Side-chain changes in a nanobody against a DUF4258 protein

The target was a DUF4258 domain-containing protein. The site on it spanned several strands and their neighbouring loops, with aliphatic and aromatic side chains alongside asparagines and basic residues.

Target sequence: MIYFQVKTPLGFFVSTTRAYWNRIITLKHPSMRGSEDNVQKTLSYPDEIRRSRQDKNVLLFYKRYGSIFICVVIRWHNNRGFIITTYKTTKIKEGESIWQK

Starting nanobody (VHH): QVQLVESGGGLVQAGGSLRLSCAASESLSKQLTYGWFRQAPGPEREFVATINLVFDKTYYRNSVKGRFTISRDNAKNTVYLQMNNMKPEDTAVYYCAATRTFTRDKPEEFDYWGQGTQVTVSS

All structures and outcomes here were computed rather than measured, so real binding may differ. Residues are numbered sequentially along each chain, not by an antibody scheme.

The starting nanobody used all three binding loops. In CDR1, Leu32 lay against target Leu10. In CDR2, Val54 met target Arg51 and Ile98, Phe55 sat among target Lys56, Asn57, Leu59 and Trp76, and Lys57 rested on that same tryptophan. In CDR3, Arg100 hydrogen-bonded to the target backbone, Thr101 touched target Leu10, and Phe102 contacted target Leu10, Phe12 and Trp76. Each variant was made from, and compared with, the best design up to that point, called the parent sequence.

1. Aspartate in place of Val54, together with tyrosine in place of Arg100, was predicted to be strongly deleterious. The valine had touched target Arg51 and Ile98 and hydrogen-bonded to Arg51 through its backbone, while the binder's arginine had bonded to the backbone of target Gln100. The variant could not be placed reliably on the target, so its contacts were unknown, and neither change could be blamed separately.

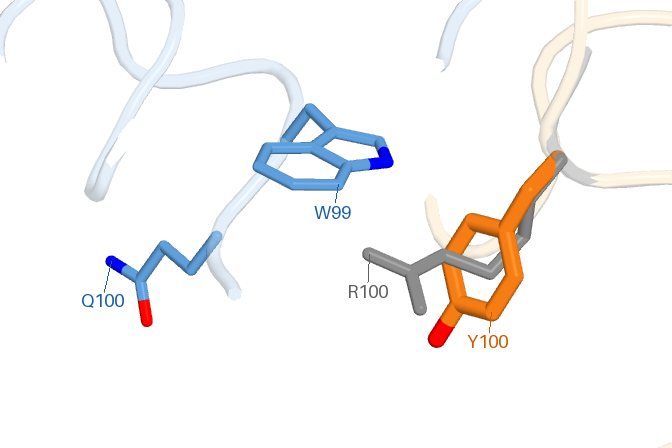
Tyrosine (orange) in place of binder Arg100 (gray), overlaid on the parent's pose near target Trp99 and Gln100 (blue). Dashes in these pictures mark polar contacts in a single prediction; the text counts only contacts that most of the models share.

2. With arginine in place of Lys57 and isoleucine in place of Arg104, predicted affinity increased. The new CDR2 arginine lay against target Trp76, as the lysine had. In CDR3, position 104 traded a glancing contact with target Asn78 for one with Asn79, and the backbone of binder Phe102 gained a hydrogen bond to that same Asn79. CDR3 may have settled better against the target loop, though either change could have been responsible. Both were carried forward.

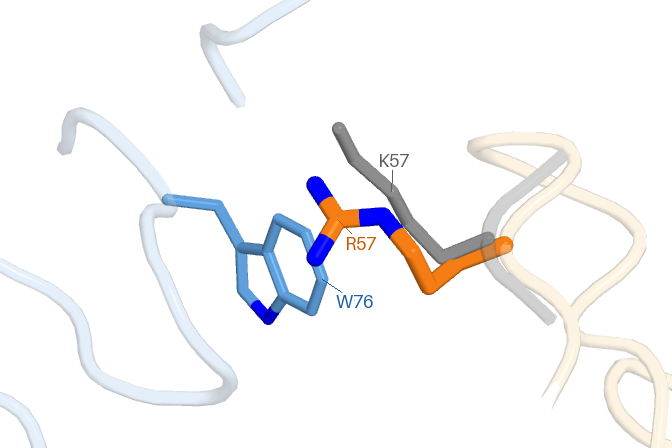
Arginine in place of binder Lys57, beside target Trp76.

3. Tryptophan in place of Arg100 decreased predicted affinity sharply. The arginine had hydrogen-bonded to the backbone of target Gln100, whereas the variant gave no dependable binding arrangement. Because this change stood alone, it suggested that a bulky, uncharged ring was a poor substitute for a flexible, positive side chain in this part of CDR3.

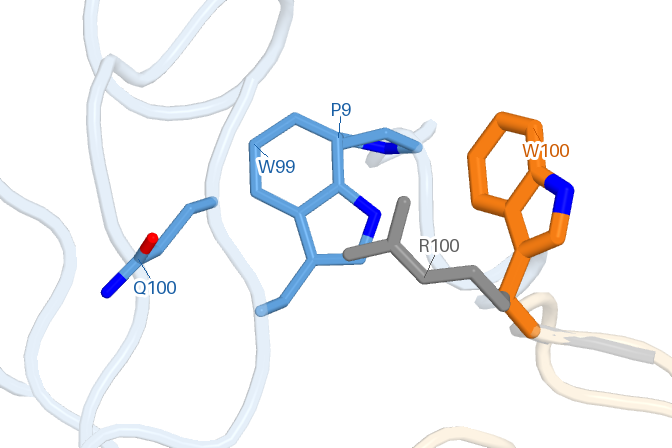
Tryptophan in place of binder Arg100, overlaid on the parent's pose near target Pro9, Trp99 and Gln100.

4. Leucine in place of Arg100 was also predicted to be strongly deleterious. Its side chain could not reproduce the bond to target Gln100, and the modelled complex was too uncertain to interpret. Leucine is much smaller than tryptophan, so lost charge or polarity seemed a likelier common cause than excess bulk.

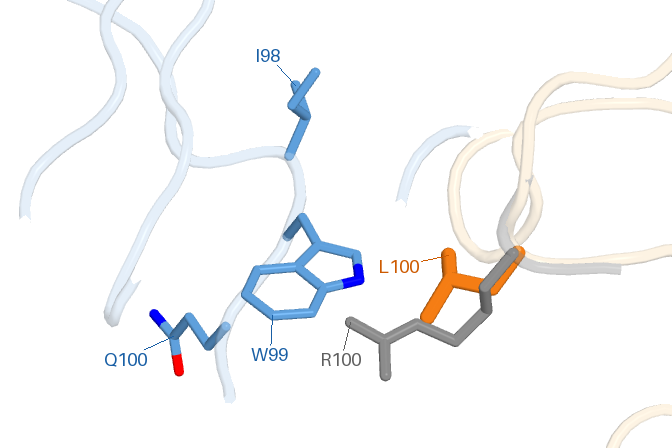
Leucine in place of binder Arg100, with target Ile98, Trp99 and Gln100.

5. Tyrosine in place of Val54 brought a large decrease in predicted affinity. Valine had fitted against target Arg51 and Ile98 with its backbone close enough to bond to the arginine. A large ring may not have suited such a close approach, although no trustworthy structure emerged to confirm a clash.

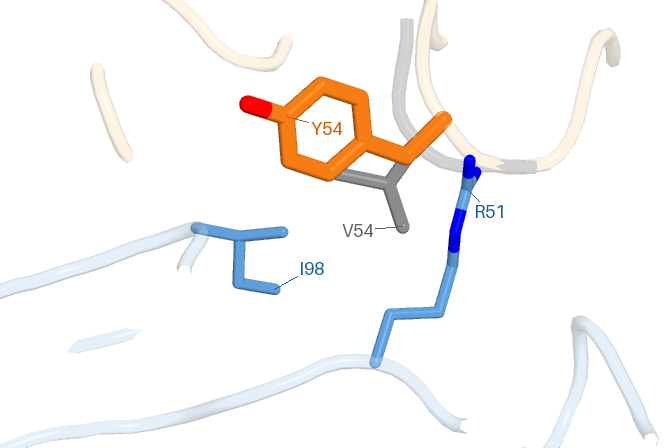
Tyrosine in place of binder Val54, near target Arg51 and Ile98.

6. Methionine in place of Phe102 was predicted to be beneficial. Like the phenylalanine, it contacted target Leu10, Phe12 and Trp76 and made a backbone-to-backbone hydrogen bond with Leu10. The bond to target Asn79 disappeared, while binder Arg57 gained one to target Asn57. A flexible, unbranched side chain may have adapted to this hydrophobic patch more easily than a rigid ring. Met102 joined the parent sequence.

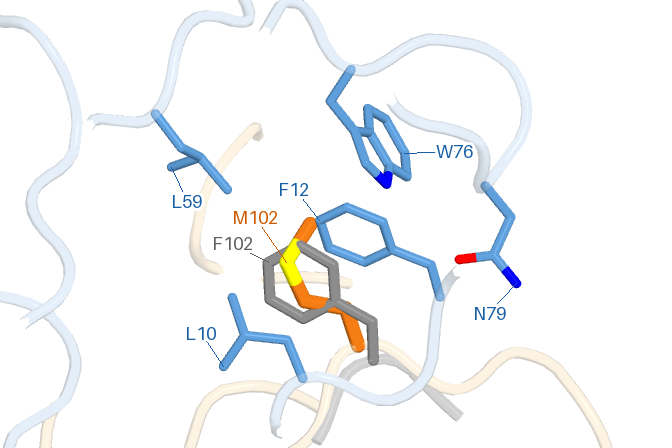
Methionine in place of binder Phe102, among target Leu10, Phe12, Leu59, Trp76 and Asn79.

7. The next variant carried glutamate in place of Phe55 and phenylalanine in place of Arg100, and its predicted affinity decreased greatly. In the parent sequence, Phe55 had nestled among target Arg51, Asn57, Leu59 and Trp76, and Arg100 had bonded to target Gln100. The variant's position on the target was uncertain. Putting a charge against nonpolar residues and removing the basic CDR3 side chain were both plausible causes.

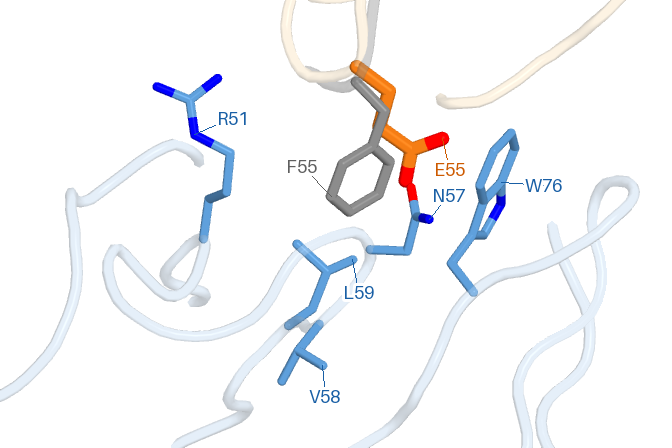
Glutamate in place of binder Phe55, overlaid on the parent's pose with target Arg51, Asn57, Val58, Leu59 and Trp76.

8. Phenylalanine in place of Leu32 was predicted to be neutral. The CDR1 leucine had only grazed target Leu10 and Ile98, whereas the ring rested against Leu10 and Trp99. Binder Arg100 gained a bond to the backbone of target Ile98, and binder Thr101 and Ile104 reached target Gly11 and Asn78, respectively, but binder Arg57 left target Trp76. The rearrangement brought no clear advantage, and the parent sequence stayed as it was.

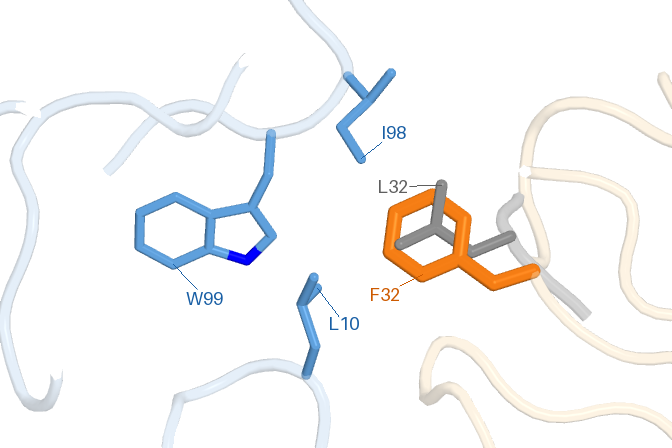
Phenylalanine in place of binder Leu32, near target Leu10, Ile98 and Trp99.

9. Combining leucine in place of Val54 with lysine in place of Arg57 was predicted to be highly deleterious. Leucine preserved the valine's contacts with target Arg51 and Ile98, including the backbone hydrogen bond. Lysine, however, kept neither the bond to target Asn57 nor the contact with Trp76, and binder Phe55 slipped away from target Arg51. The cost could have come from losing the arginine, from the larger leucine nudging CDR2, or from both.

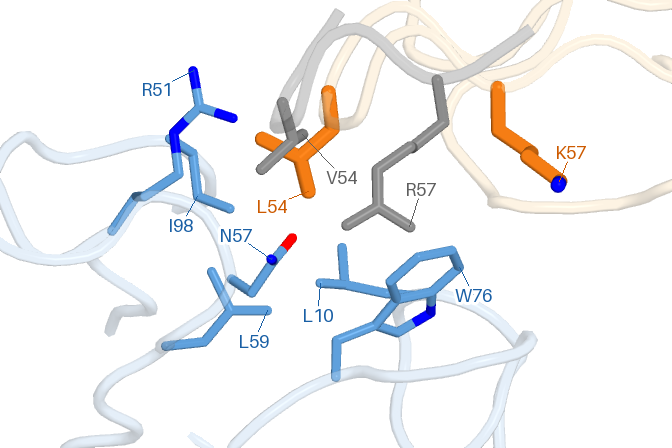
Leucine in place of binder Val54 and lysine in place of Arg57, with target Leu10, Arg51, Asn57, Leu59, Trp76 and Ile98.

10. With glutamate in place of Arg57, predicted affinity decreased. Glutamate still hydrogen-bonded to target Asn57 but no longer lay against Trp76. The hydrogen bond alone was apparently not enough, and arginine's length or its flat, positive end may have better suited a position next to an aromatic ring.

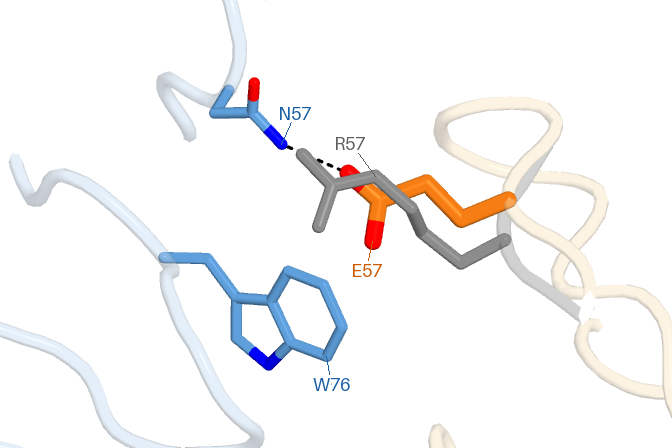
Glutamate in place of binder Arg57, beside target Asn57 and Trp76.

11. Lysine in place of Arg100 left predicted affinity essentially unchanged. The hydrogen bond to target Gln100 was lost, and the lysine only brushed target Leu10 and Trp99. Set beside the tryptophan and leucine variants, this suggested that a long, positively charged side chain mattered more than that particular bond. The parent sequence retained arginine.

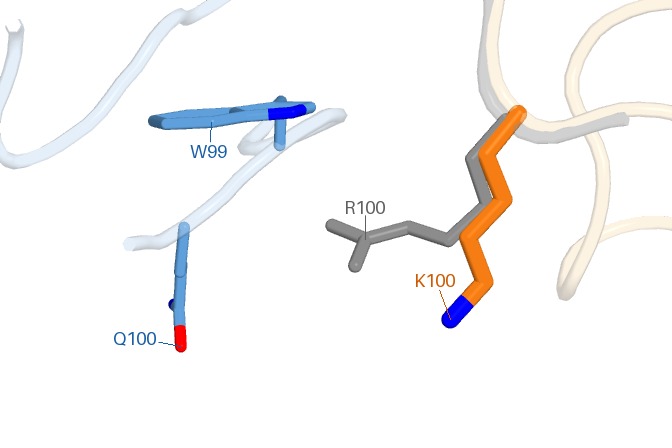
Lysine in place of binder Arg100, near target Trp99 and Gln100.

12. Isoleucine in place of Thr103, paired with alanine in place of Asp111, was predicted to be beneficial. The threonine had skimmed target Leu10, while the isoleucine settled against Gly11, and binder Leu32 made firmer contact with target Ile98. Glycine leaves its backbone accessible, which may have suited a larger nonpolar neighbour. Position 111, also in CDR3, had no consistent target contact before or after, though an indirect contribution could not be excluded. Both changes were kept.

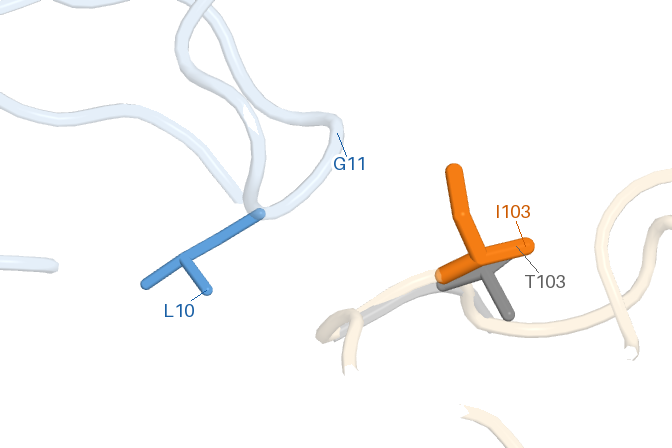
Isoleucine in place of binder Thr103, beside target Leu10 and Gly11.

13. Aspartate in place of Phe55 caused a steep decrease in predicted affinity. The ring had spanned target Arg51, Asn57, Leu59 and Trp76, but aspartate made only faint contact with Arg51. Binder Leu32 and Arg57 also lost their respective contacts with target Ile98 and Trp76, and new CDR3 contacts with target Gly11, Phe12 and Trp76 did not compensate. Even with a target arginine nearby, this position appeared to need nonpolar bulk more than an opposite charge.

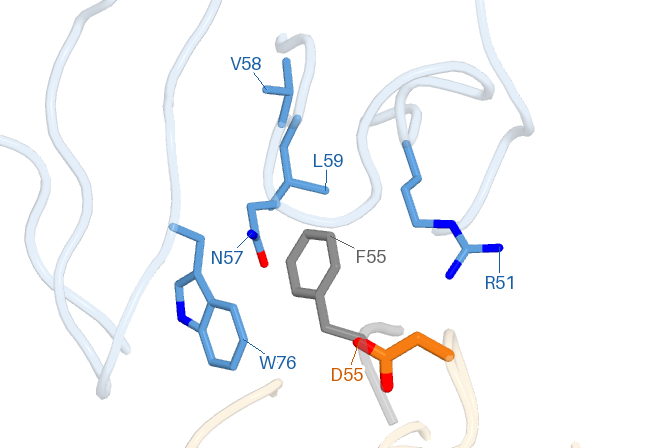
Aspartate in place of binder Phe55, with target Arg51, Asn57, Val58, Leu59 and Trp76.

14. A variant with phenylalanine in place of Asn52 and isoleucine in place of Arg57 was predicted to be strongly deleterious. Both new CDR2 side chains lay against target Trp76, which the asparagine had scarcely reached. However, the hydrogen bond to target Asn57 was gone, and binder Phe55 lost contact with target Arg51. Extra hydrophobic surface around the tryptophan apparently could not replace the polar residues, although the share due to each change was unclear.

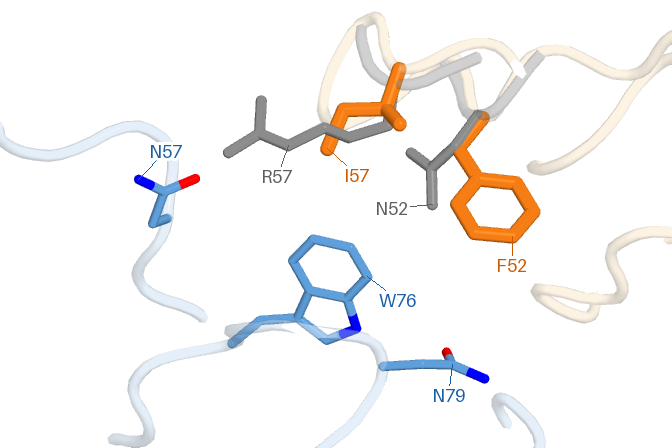
Phenylalanine in place of binder Asn52 and isoleucine in place of Arg57, near target Asn57, Trp76 and Asn79.

15. Methionine in place of Phe55 decreased predicted affinity. It reached all of the ring's partners and target Lys56 as well, while binder Thr101 and Met102 gained contacts with target Gly11 and Leu59. On the other hand, binder Leu32 left target Ile98, and binder Arg57 came off target Trp76 and sat near the similarly charged Lys56. Methionine's nonpolar character probably made it less costly than aspartate, but the ring may have held CDR2 in a better arrangement.

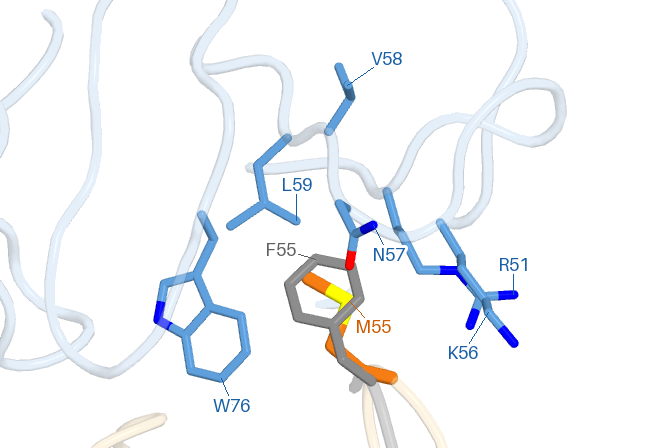
Methionine in place of binder Phe55, among target Arg51, Lys56, Asn57, Val58, Leu59 and Trp76.

16. Phenylalanine in place of Leu32, now in a parent sequence carrying Ile103 and Ala111, was predicted to be beneficial. Leucine had rested on target Ile98, whereas the ring bridged Leu10, Ile98 and Trp99. Binder Asn52 and Tyr59 closed onto target Trp76, and binder Phe55 reached target Val58, although binder Arg57 and Ile104 no longer lay against target Trp76 and Asn79, respectively. The same change had been neutral in variant 8, so the intervening CDR3 changes may have let the ring fit better. Phe32 was carried forward.

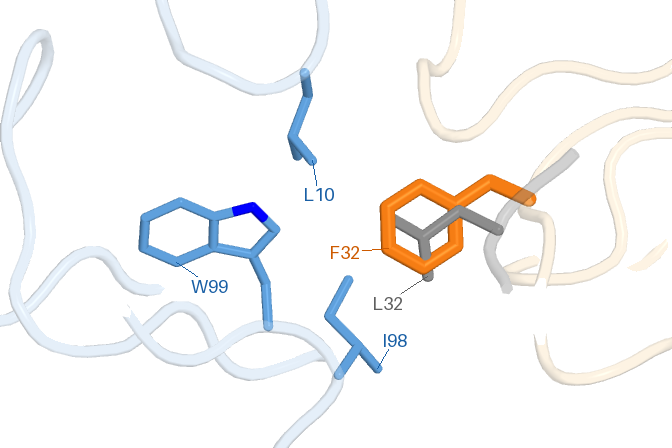
Phenylalanine in place of binder Leu32, with target Leu10, Ile98 and Trp99.

17. With arginine in place of Asn52, predicted affinity decreased markedly. The asparagine had sat against target Trp76, and the variant yielded no reliable complex. Since the other variant with a large residue here had also fared badly, space may have been limited, though that earlier variant had carried a second change.

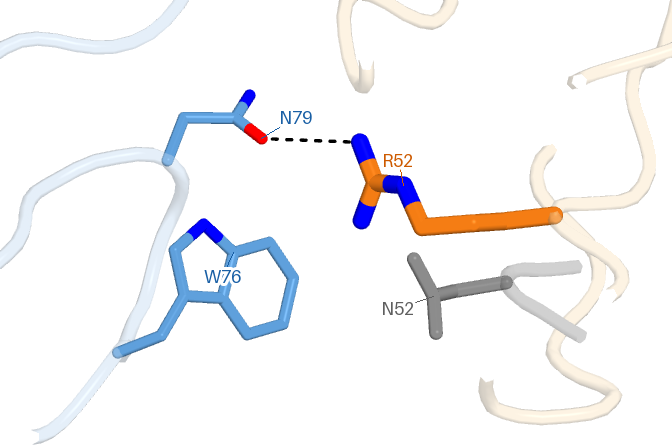
Arginine in place of binder Asn52, near target Trp76 and Asn79.

18. Histidine in place of Tyr59 was predicted to be neutral. This CDR2 position stayed against target Trp76 and added a hydrogen bond to Asn78, while binder Arg57 regained contact with the tryptophan. Either ring seemed adequate, perhaps because the new bond merely replaced one to water. Tyrosine remained in the parent sequence.

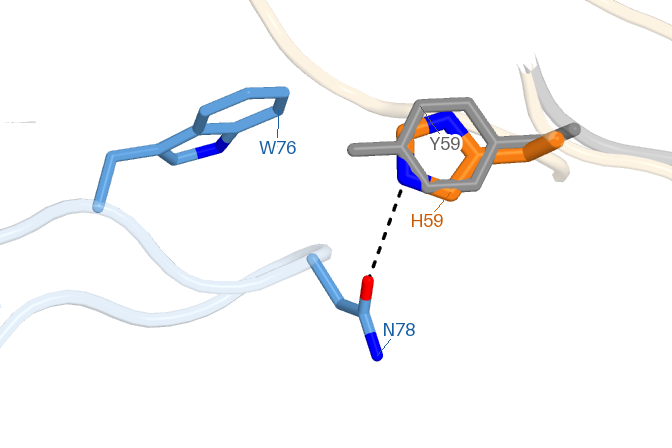
Histidine in place of binder Tyr59, beside target Trp76 and Asn78.

19. Isoleucine in place of Met102 was predicted to be strongly deleterious. It kept the backbone bond to target Leu10 and the contacts with Leu10, Phe12 and Trp76, but missed Leu59, which methionine had reached. In CDR2, Asn52, Val54 and Phe55 no longer nestled against target Trp76, Arg51 and Val58, respectively. New contacts from binder Phe55 to target Lys56 and from binder Ile104 to target Asn79 did not make up for this. The shorter, branched side chain probably fitted the patch less well and shifted the neighbouring loop.

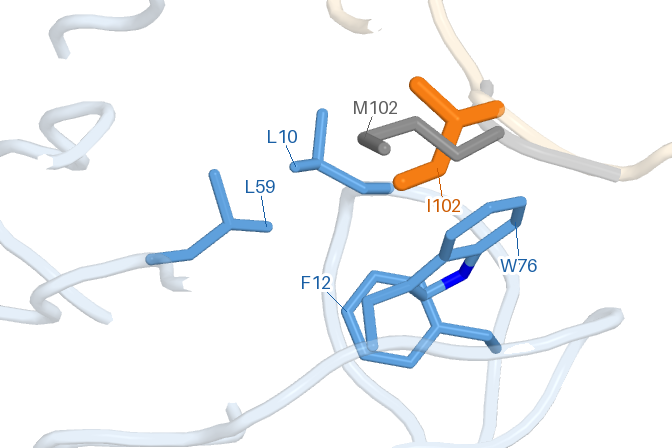
Isoleucine in place of binder Met102, among target Leu10, Phe12, Leu59 and Trp76.

Variant 16 was the best design overall, with a confidently modelled interface and a predicted affinity far above that of the starting nanobody. It differed from the start by Phe32, Arg57, Met102, Ile103, Ile104 and Ala111.

Final nanobody: QVQLVESGGGLVQAGGSLRLSCAASESLSKQFTYGWFRQAPGPEREFVATINLVFDRTYYRNSVKGRFTISRDNAKNTVYLQMNNMKPEDTAVYYCAATRTMIIDKPEEFAYWGQGTQVTVSS

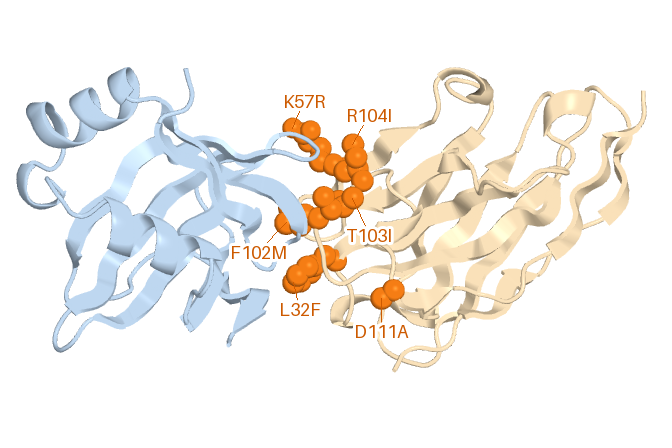
The final complex, with the target pale blue, the binder pale orange and side chains that differ from the start shown as orange spheres.

The predictions favored a binder that covered the target's nonpolar surface with side chains of the appropriate shape. At binder position 102, facing target Leu10, Phe12, Leu59 and Trp76, methionine did better than phenylalanine and much better than isoleucine. At binder position 55, which also faced Leu59 and Trp76, phenylalanine did better than methionine. Binder Phe32 bridged target Leu10, Ile98 and Trp99, but helped only once Ile103 and Ala111 were present. Binder Ile103 and Ile104 extended the interface toward target Gly11, Asn78 and Asn79, though neither change was tested alone.

Around that core, the predictions favored a binder with arginine at 57 to bond to target Asn57, arginine or lysine at 100, compact residues such as Asn52 and Val54, and tyrosine or histidine at 59. They argued against acidic residues at 55 or 57, hydrophobic residues at 100, large side chains at 52 or 54, and a short, branched side chain at 102.